Student: The target is homoarginine-6-hydroxylase 2-ODD-C23.2 from Arabidopsis thaliana: MVIYHRKVVFTYVRAKRFYHFLNIEMVTDFKSLLPVIDISPLLAKCDDFDMAEDAGVVEVVGKLDRACRDVGFFYVIGHGISDDLINKVKEMTHQFFELPYEEKLKIKITPTAGYRGYQRIGVNFTSGKQDMHEAIDCYREFKQGKHGDIGKVLEGPNQWPGNPQEYKDLMEKYIKLCTDLSRNILRGISLALGGSPYEFEGKMLRDPFWVMRIIGYPGVNQENVIGCGAHTDYGLLTLINQDDDKTALQVKNVDGDWIPAIPIPGSFICNIGDMLTILSNGVYQSTLHKVINNSPKYRVCVAFFYETNFEAEVEPLDIFKEKHPRKETSQVAKRVVYGQHLINKVLTTFANLVENS

The starting design is an 88-residue minibinder: SEELIKQAEWLLLEVKYLFFEARMLMEQGDLEEARRLLQEATELINKAQEIVDRALKLNPDSEEAKRLLEEVKKLIDRLEQLLEEIKN

This is the structural model for those sequences.
Amino acid sequence: MVIYHRKVVFTYVRAKRFYHFLNIEMVTDFKSLLPVIDISPLLAKCDDFDMAEDAGVVEVVGKLDRACRDVGFFYVIGHGISDDLINKVKEMTHQFFELPYEEKLKIKITPTAGYRGYQRIGVNFTSGKQDMHEAIDCYREFKQGKHGDIGKVLEGPNQWPGNPQEYKDLMEKYIKLCTDLSRNILRGISLALGGSPYEFEGKMLRDPFWVMRIIGYPGVNQENVIGCGAHTDYGLLTLINQDDDKTALQVKNVDGDWIPAIPIPGSFICNIGDMLTILSNGVYQSTLHKVINNSPKYRVCVAFFYETNFEAEVEPLDIFKEKHPRKETSQVAKRVVYGQHLINKVLTTFANLVENS
Amino acid sequence: SEELIKQAEWLLLEVKYLFFEARMLMEQGDLEEARRLLQEATELINKAQEIVDRALKLNPDSEEAKRLLEEVKKLIDRLEQLLEEIKN
Repeated sequence: MVIYHRKVVFTYVRAKRFYHFLNIEMVTDFKSLLPVIDISPLLAKCDDFDMAEDAGVVEVVGKLDRACRDVGFFYVIGHGISDDLINKVKEMTHQFFELPYEEKLKIKITPTAGYRGYQRIGVNFTSGKQDMHEAIDCYREFKQGKHGDIGKVLEGPNQWPGNPQEYKDLMEKYIKLCTDLSRNILRGISLALGGSPYEFEGKMLRDPFWVMRIIGYPGVNQENVIGCGAHTDYGLLTLINQDDDKTALQVKNVDGDWIPAIPIPGSFICNIGDMLTILSNGVYQSTLHKVINNSPKYRVCVAFFYETNFEAEVEPLDIFKEKHPRKETSQVAKRVVYGQHLINKVLTTFANLVENS
Repeated sequence: SEELIKQAEWLLLEVKYLFFEARMLMEQGDLEEARRLLQEATELINKAQEIVDRALKLNPDSEEAKRLLEEVKKLIDRLEQLLEEIKN
């Protein structure tokens, strides 16, 4: 009985219900915890023309605004993606990473494969420090020639594992659901910034590129092993699906403290990226985060990155410049060409990968 | 067919944006500009319907094209509602 209640109590959703059952006010005793946002009212109305006036949507939008102004990280519940699918993504990823090294190398990242595929443990570096993880890099597929000479680098299909056999079909379904979920969350974020629901679906944003990193962190017997060095995400929004039984993700809060992102089963961890910082005219700031591994158990993380259109020239949106004016001083926002930056990062990462093989 | 579906989706998204702006203008009392945006939305809905009809001709079993046809109907109904509100 106590064992059952310990498991239930560690689930944030169940802990929240436990507090309400005890008739305790929602409280600040979660001071170092990330916000948990039930977005089901947003999703119920996100296709309605009058969504901005719905009371449930207004409540979610307020929570999104507070989370994005504060830490820039939050848990998403009520997202409509089944626990079965979320868990199968992690289970099949575990199965792939458990294969012999030679089997994993069959989908090795190469220039001929469009820089898509498997990367072995220890070849990635962040800020000069070795990242102790292995990964599969996947990108949105596009027709040959669509993105000119710059995009030619990433042309070609993703290299999906053939073992487990159903991996490709599962992940393609998952990517579609994550794309739709991210778009709907961004409608809430657009409202939170004072725009229409569709400000992140304009001409340069409505055909989003995406990146997926499927990451495995080997178990360690030492403390404070760097799984992934401190960084911000580049795009608009990241959805993180990670193993439930280990806390390794750390997020830098507004006070400069590293706080743990404790896994909540059935949730996504969601954070904003650099392009959203630019588009919002700096109102929402992308957040430094890192992965520090202290566990002897193998840990999987599947990160989905919702981006701009490949060709987007990213600058503050006019509506957000008007609603959230900044000082006119020296820090003129330079236009960022998303696809150019992505390719530069891809090529630099691969060059380091080859050098450290 | 998949390209036609994307084109229709983008046109209908732009219609939704025009509807939102037209409502904001109506609330501000700028009915002339709101009407102009709704006229533009009408043209885009008609283009989207034509594209969806072409997509269905190429692939009558397309779930995406059928969904878009339903969306066109909802947007026409919304357009009629907004035009009626302007008459006030």

Where do they meet?

Tutor: Mostly on target loops. In the binder's first helix, Trp10 lies against target Arg206 and Asp207, while Leu13, Lys16, Tyr17 and Phe20 line the target stretch from Ser196 to Glu201. From the third helix, Arg78 touches target Phe49 and forms a salt bridge with Asp50. Every structure and binding effect described here is computed rather than measured.

Student: Can I order F19I/F20L without worrying about losing binding?

Tutor: No, predicted binding drops sharply. In the starting binder, Phe19 has no steady contact and Phe20 rests on target Ser196 and Pro197. The mutant cannot be placed reliably, so blaming the loss of a flat ring against proline is only an inference.

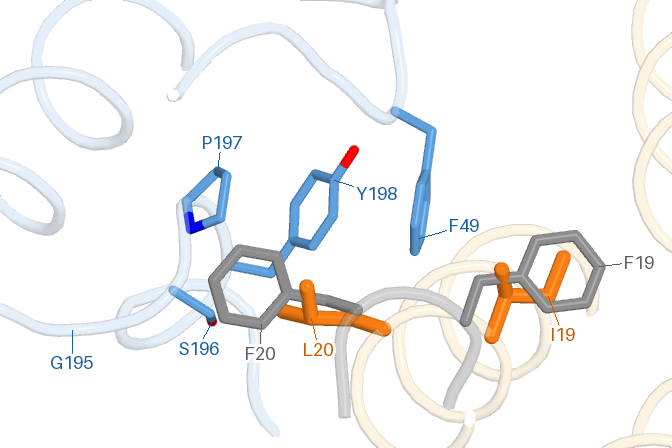
F19I/F20L near target Phe49, Ser196 and Pro197, with old side chains gray, new ones orange and target residues blue. Dashes in these pictures mark polar contacts in a single prediction; some don't hold up in repeat predictions, and the text doesn't count them.

Student: Is the starting binder improved by L13Y/F19I?

Tutor: It appears not; modelled binding is far worse. Binder Leu13 sits against target Tyr198 and Glu201, where tyrosine may be too bulky, but the mutant has no trustworthy pose to confirm that or reveal what Ile19 does.

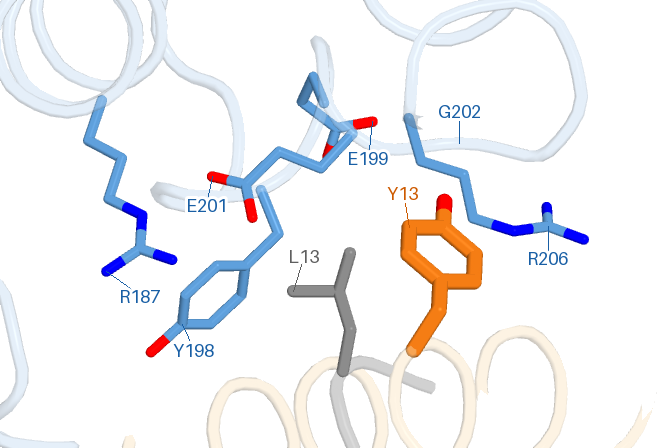
L13Y beside target Tyr198, Glu201 and Arg206.

Student: I'm tempted to drop F19I/F20W from the panel. Would I miss a better binder?

Tutor: Yes, keep it; it is predicted to bind better and becomes the running best. Binder Ile19 now meets target Phe49, and Trp20 keeps the Ser196 and Pro197 contacts while its larger ring reaches Ala52. Both plausibly bury more nonpolar surface, though neither is isolated here. F19I also appears in both earlier mutants, so it guarantees nothing.

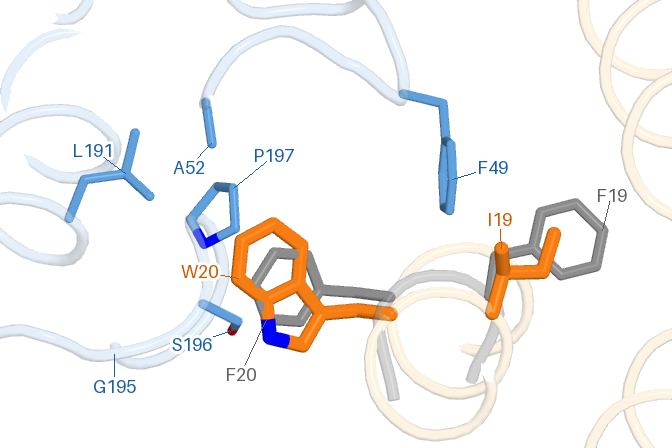
F19I/F20W with target Phe49, Ala52, Ser196 and Pro197.

Student: How does K6R/W20F change affinity for the target?

Tutor: It is expected to lower it. Binder Lys6 has no steady partner in the running best, whereas Arg6 approaches target Arg140 and Lys146, which may repel it. Phe20 falls short of target Ala52. Binder Ile19 and Arg23 also stop packing against target Phe49, although Leu75 starts to.

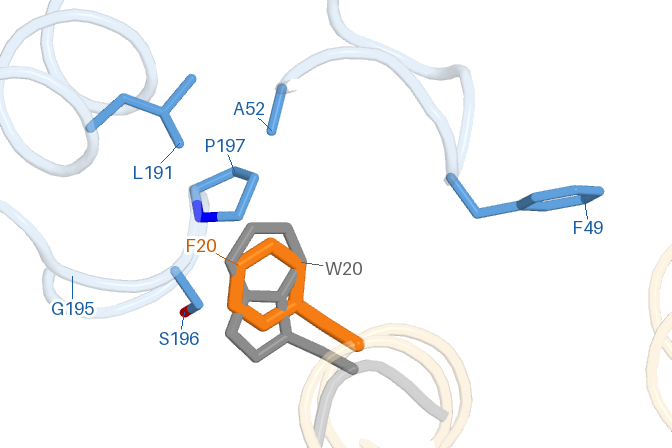
W20F near target Phe49, Ala52 and Pro197.

Student: Does the W20Y mutant bind more tightly or more loosely than the running best?

Tutor: Slightly more loosely, in the prediction. Binder Tyr20 retains target Ser196 and Pro197 but misses Ala52, and binder Leu75 replaces Arg23 against target Phe49. This single substitution suggests a modest benefit from tryptophan's larger ring.

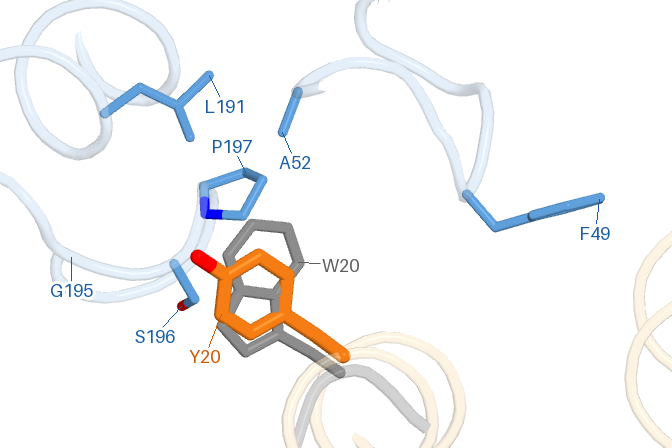
W20Y beside target Ala52, Ser196 and Pro197.

Student: Can I order W20F/Q81R without risking binding?

Tutor: No, computed binding falls steeply. Binder Phe20 again lacks target Ala52, and target Phe49 trades binder Ile19 and Arg23 for Leu75. Position 81, in the third helix, has no steady contact as either residue. The contacts don't explain so large a fall.

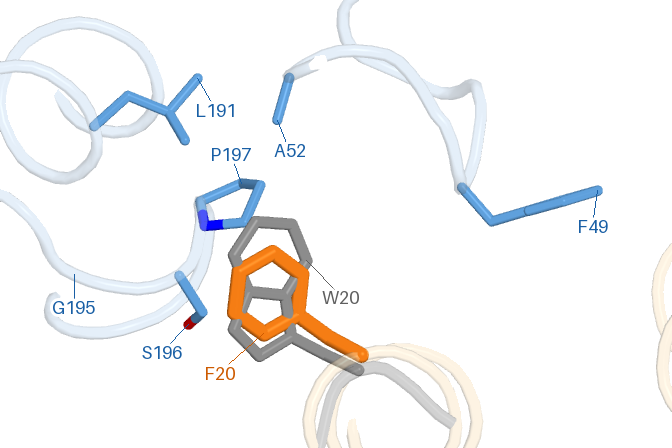
W20F among target Phe49, Ala52, Ser196 and Pro197.

Student: Is the binder improved by W20F/R23K?

Tutor: It appears not; predicted binding worsens. Binder Lys23 preserves arginine's salt bridges to target Asp50 and Glu53, but not its packing against Phe49, which also loses binder Ile19 and gains Leu75. Phe20 gives up target Ala52. Since the charge pairs survive, reduced packing is a plausible cause, from either substitution or both.

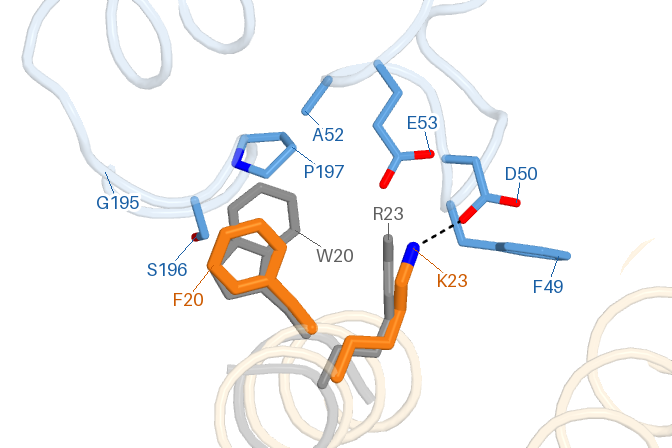
W20F/R23K with target Phe49, Asp50, Glu53 and Pro197.

Student: Would dropping E14D/E21Y/L75A mean missing a better binder?

Tutor: Yes; it is predicted to bind far better and becomes the running best. None of the three replaced residues has a steady target contact. Now binder Asp14 forms a salt bridge with target Arg206, Tyr21 lies against Ser196 and hydrogen-bonds to Glu199, and Ala75, in the third helix, just grazes Phe49. Binder Trp20 also gains target Leu191, while Arg23 stops packing against Phe49. The new polar pairings may anchor the first helix, but the credit cannot be divided.

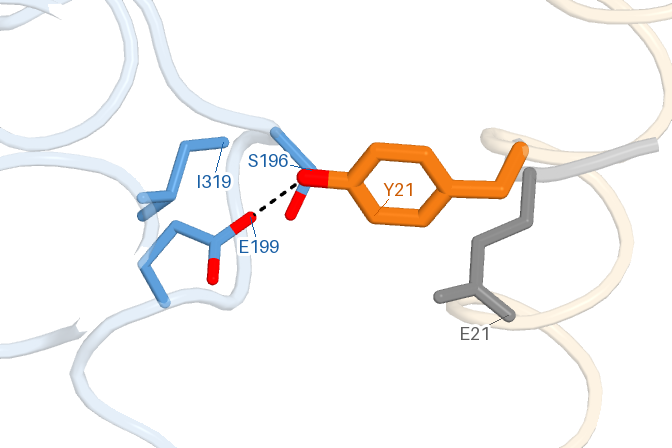
E21Y near target Ser196, Glu199 and Ile319.

Student: How does V15I/W20F change affinity?

Tutor: Predicted affinity is about unchanged, so the running best stays. Binder position 15 has no steady contact either way. Phe20 exchanges target Ala52 and Leu191 for Gly195. Meanwhile binder Lys16 and Tyr21 hydrogen-bond to the backbones of target Asp47 and Ser196, respectively, and binder Tyr17 meets target Tyr198. Those gains may offset the smaller ring.

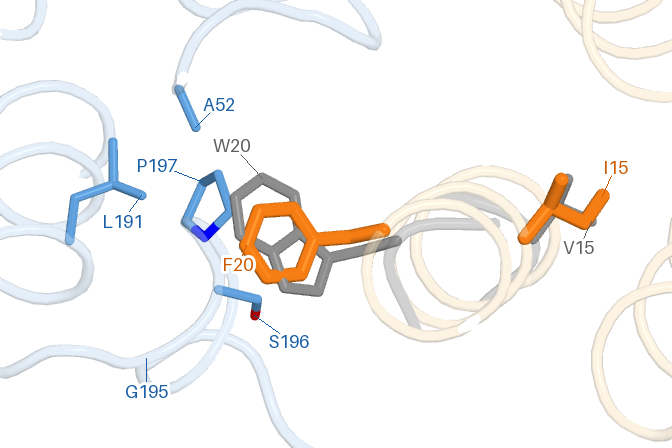
V15I/W20F with target Ala52, Leu191, Gly195 and Pro197.

Student: Does K16Q bind more tightly or more loosely than the running best?

Tutor: Slightly more loosely, as modelled. Binder Lys16 lies against target Phe49 and Tyr198, close to the similarly charged Arg187. Gln16 removes that charge but keeps only Tyr198, which binder Tyr17 now touches too. Lysine's long hydrocarbon stem seems to be worth a little more than the repulsion costs.

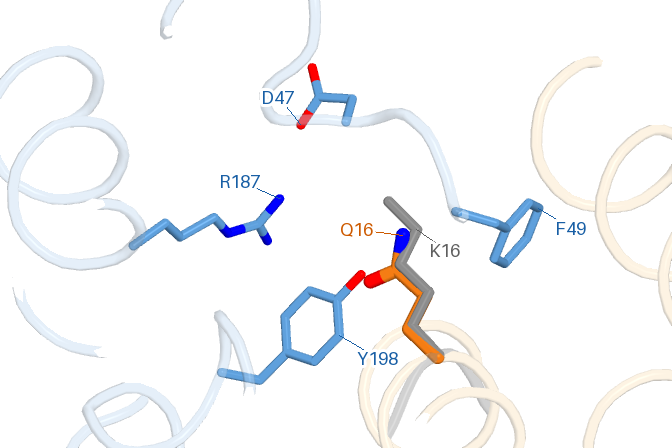
K16Q among target Asp47, Phe49, Arg187 and Tyr198.

Student: Can I order L13I without losing binding?

Tutor: Yes, predicted binding improves slightly, making this the running best. Binder Leu13 touches target Tyr198, Glu201 and Arg206, whereas Ile13 touches only Glu201. However, binder Lys16 gains a hydrogen bond to the target Asp47 backbone, and Tyr17 settles against target Tyr198. Perhaps isoleucine, branching nearer the backbone, lets its neighbours fit better.

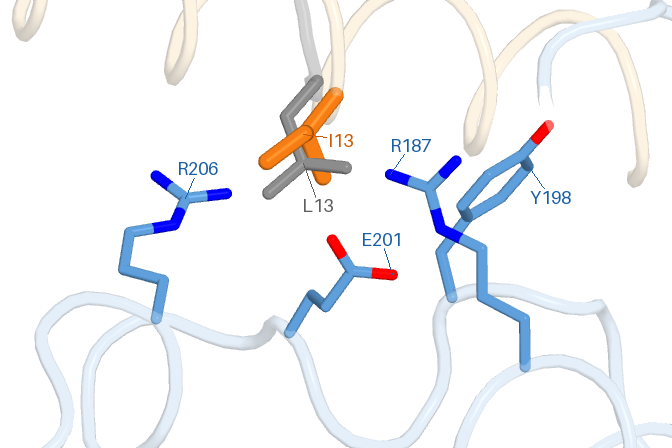
L13I beside target Tyr198, Glu201 and Arg206.

Student: Is the binder improved by E9D/V15I/W20F?

Tutor: It appears not; computed binding hardly changes, and the substitutions are not kept. Binder positions 9 and 15 have no steady contacts before or after, and Phe20 again swaps target Ala52 and Leu191 for Gly195. Binder Tyr21 gains a hydrogen bond to the target backbone as Arg23 loses one. Binder Glu27 approaches target Glu53 as binder Glu71 leaves target Asp47, trading one likely repulsion for another. These shifts may cancel.

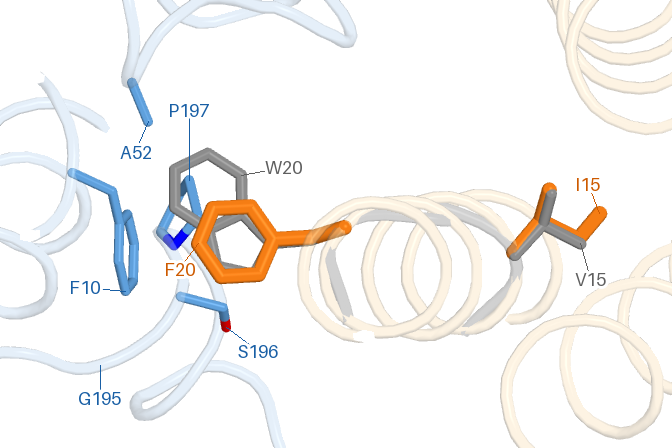
V15I/W20F near target Ala52, Gly195 and Pro197, with the old binder laid onto the new pose.

Student: If I drop E9D/I13L, do I miss a better binder?

Tutor: No, drop it; predicted binding declines slightly. Binder Asp9, like Glu9, finds no steady partner. Leu13 regains target Tyr198 and Arg206, but binder Lys16 loses its backbone hydrogen bond and Tyr17 leaves target Tyr198. That mirrors L13I, supporting the idea that position 13 acts through its neighbours.

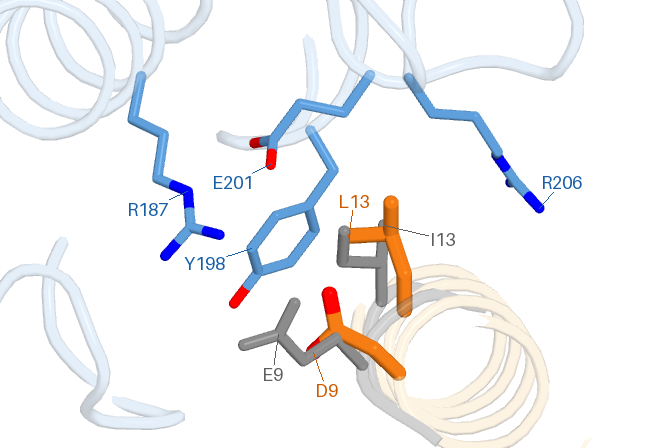
E9D/I13L with target Tyr198, Glu201 and Arg206.

Student: How does D14Y/I19V change affinity?

Tutor: It is predicted to lower it. Binder Tyr14 forfeits the salt bridge to target Arg206 and finds no steady replacement, while Val19 still touches Phe49. Binder Trp10 loses target Asp207, and Ile13 loses Glu201. Binder Val15, Tyr17 and Trp20 gain packing, and Lys16 is no longer close to target Arg187, but apparently that is not enough. The missing salt bridge is a likely contributor, though D14Y is not tested alone.

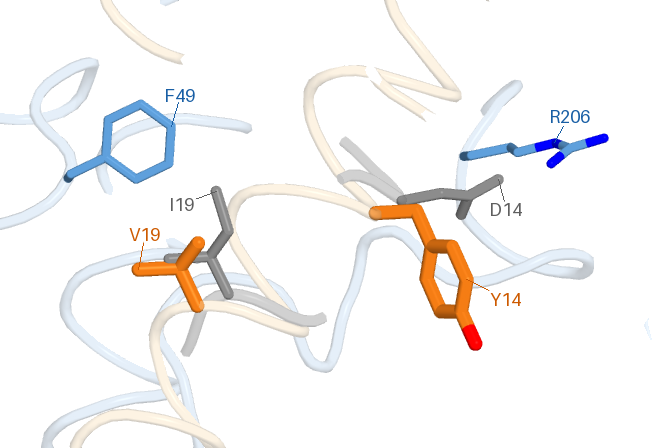
D14Y/I19V beside target Phe49 and Arg206.

Student: Which design comes out best overall?

Tutor: The one carrying L13I/E14D/F19I/F20W/E21Y/L75A, which has a confidently modelled interface and is predicted to bind far better than the start: SEELIKQAEWLLIDVKYLIWYARMLMEQGDLEEARRLLQEATELINKAQEIVDRALKLNPDSEEAKRLLEEVKKAIDRLEQLLEEIKN

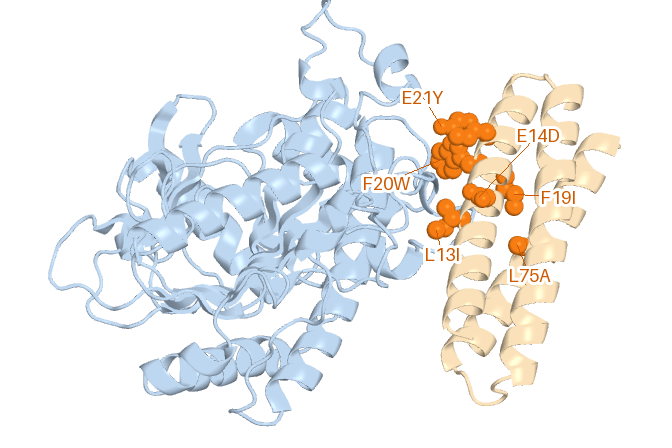
The whole final complex, with the target pale blue, the binder pale orange and side chains that differ from the start as orange spheres.

Student: What does this target want from a binder?

Tutor: The predictions favor a first helix that combines nonpolar packing with polar pairings. Binder position 20 suits an aromatic ring against target Ser196 and Pro197. Tryptophan also reaches Ala52 and Leu191, although phenylalanine does about as well in the later mutants that carry V15I. Binder Lys16, Ile19 and Arg78 gather around target Phe49, and position 13 slightly prefers isoleucine to leucine. Binder Trp10 and Tyr17 add aromatic packing, though neither is varied.

For polar partners, the favored design places binder Asp14 by target Arg206, Tyr21 by target Glu199, and Arg23 by target Asp50 and Glu53. Asp14 and Tyr21 arrive together with the small Ala75, so treat those three as a set.

The predictions mildly disfavor K16Q and W20Y. They also argue against the combinations containing Leu20, Tyr13, Tyr14, Arg6, Lys23 or Arg81 in the binder, although none of those residues can be blamed alone.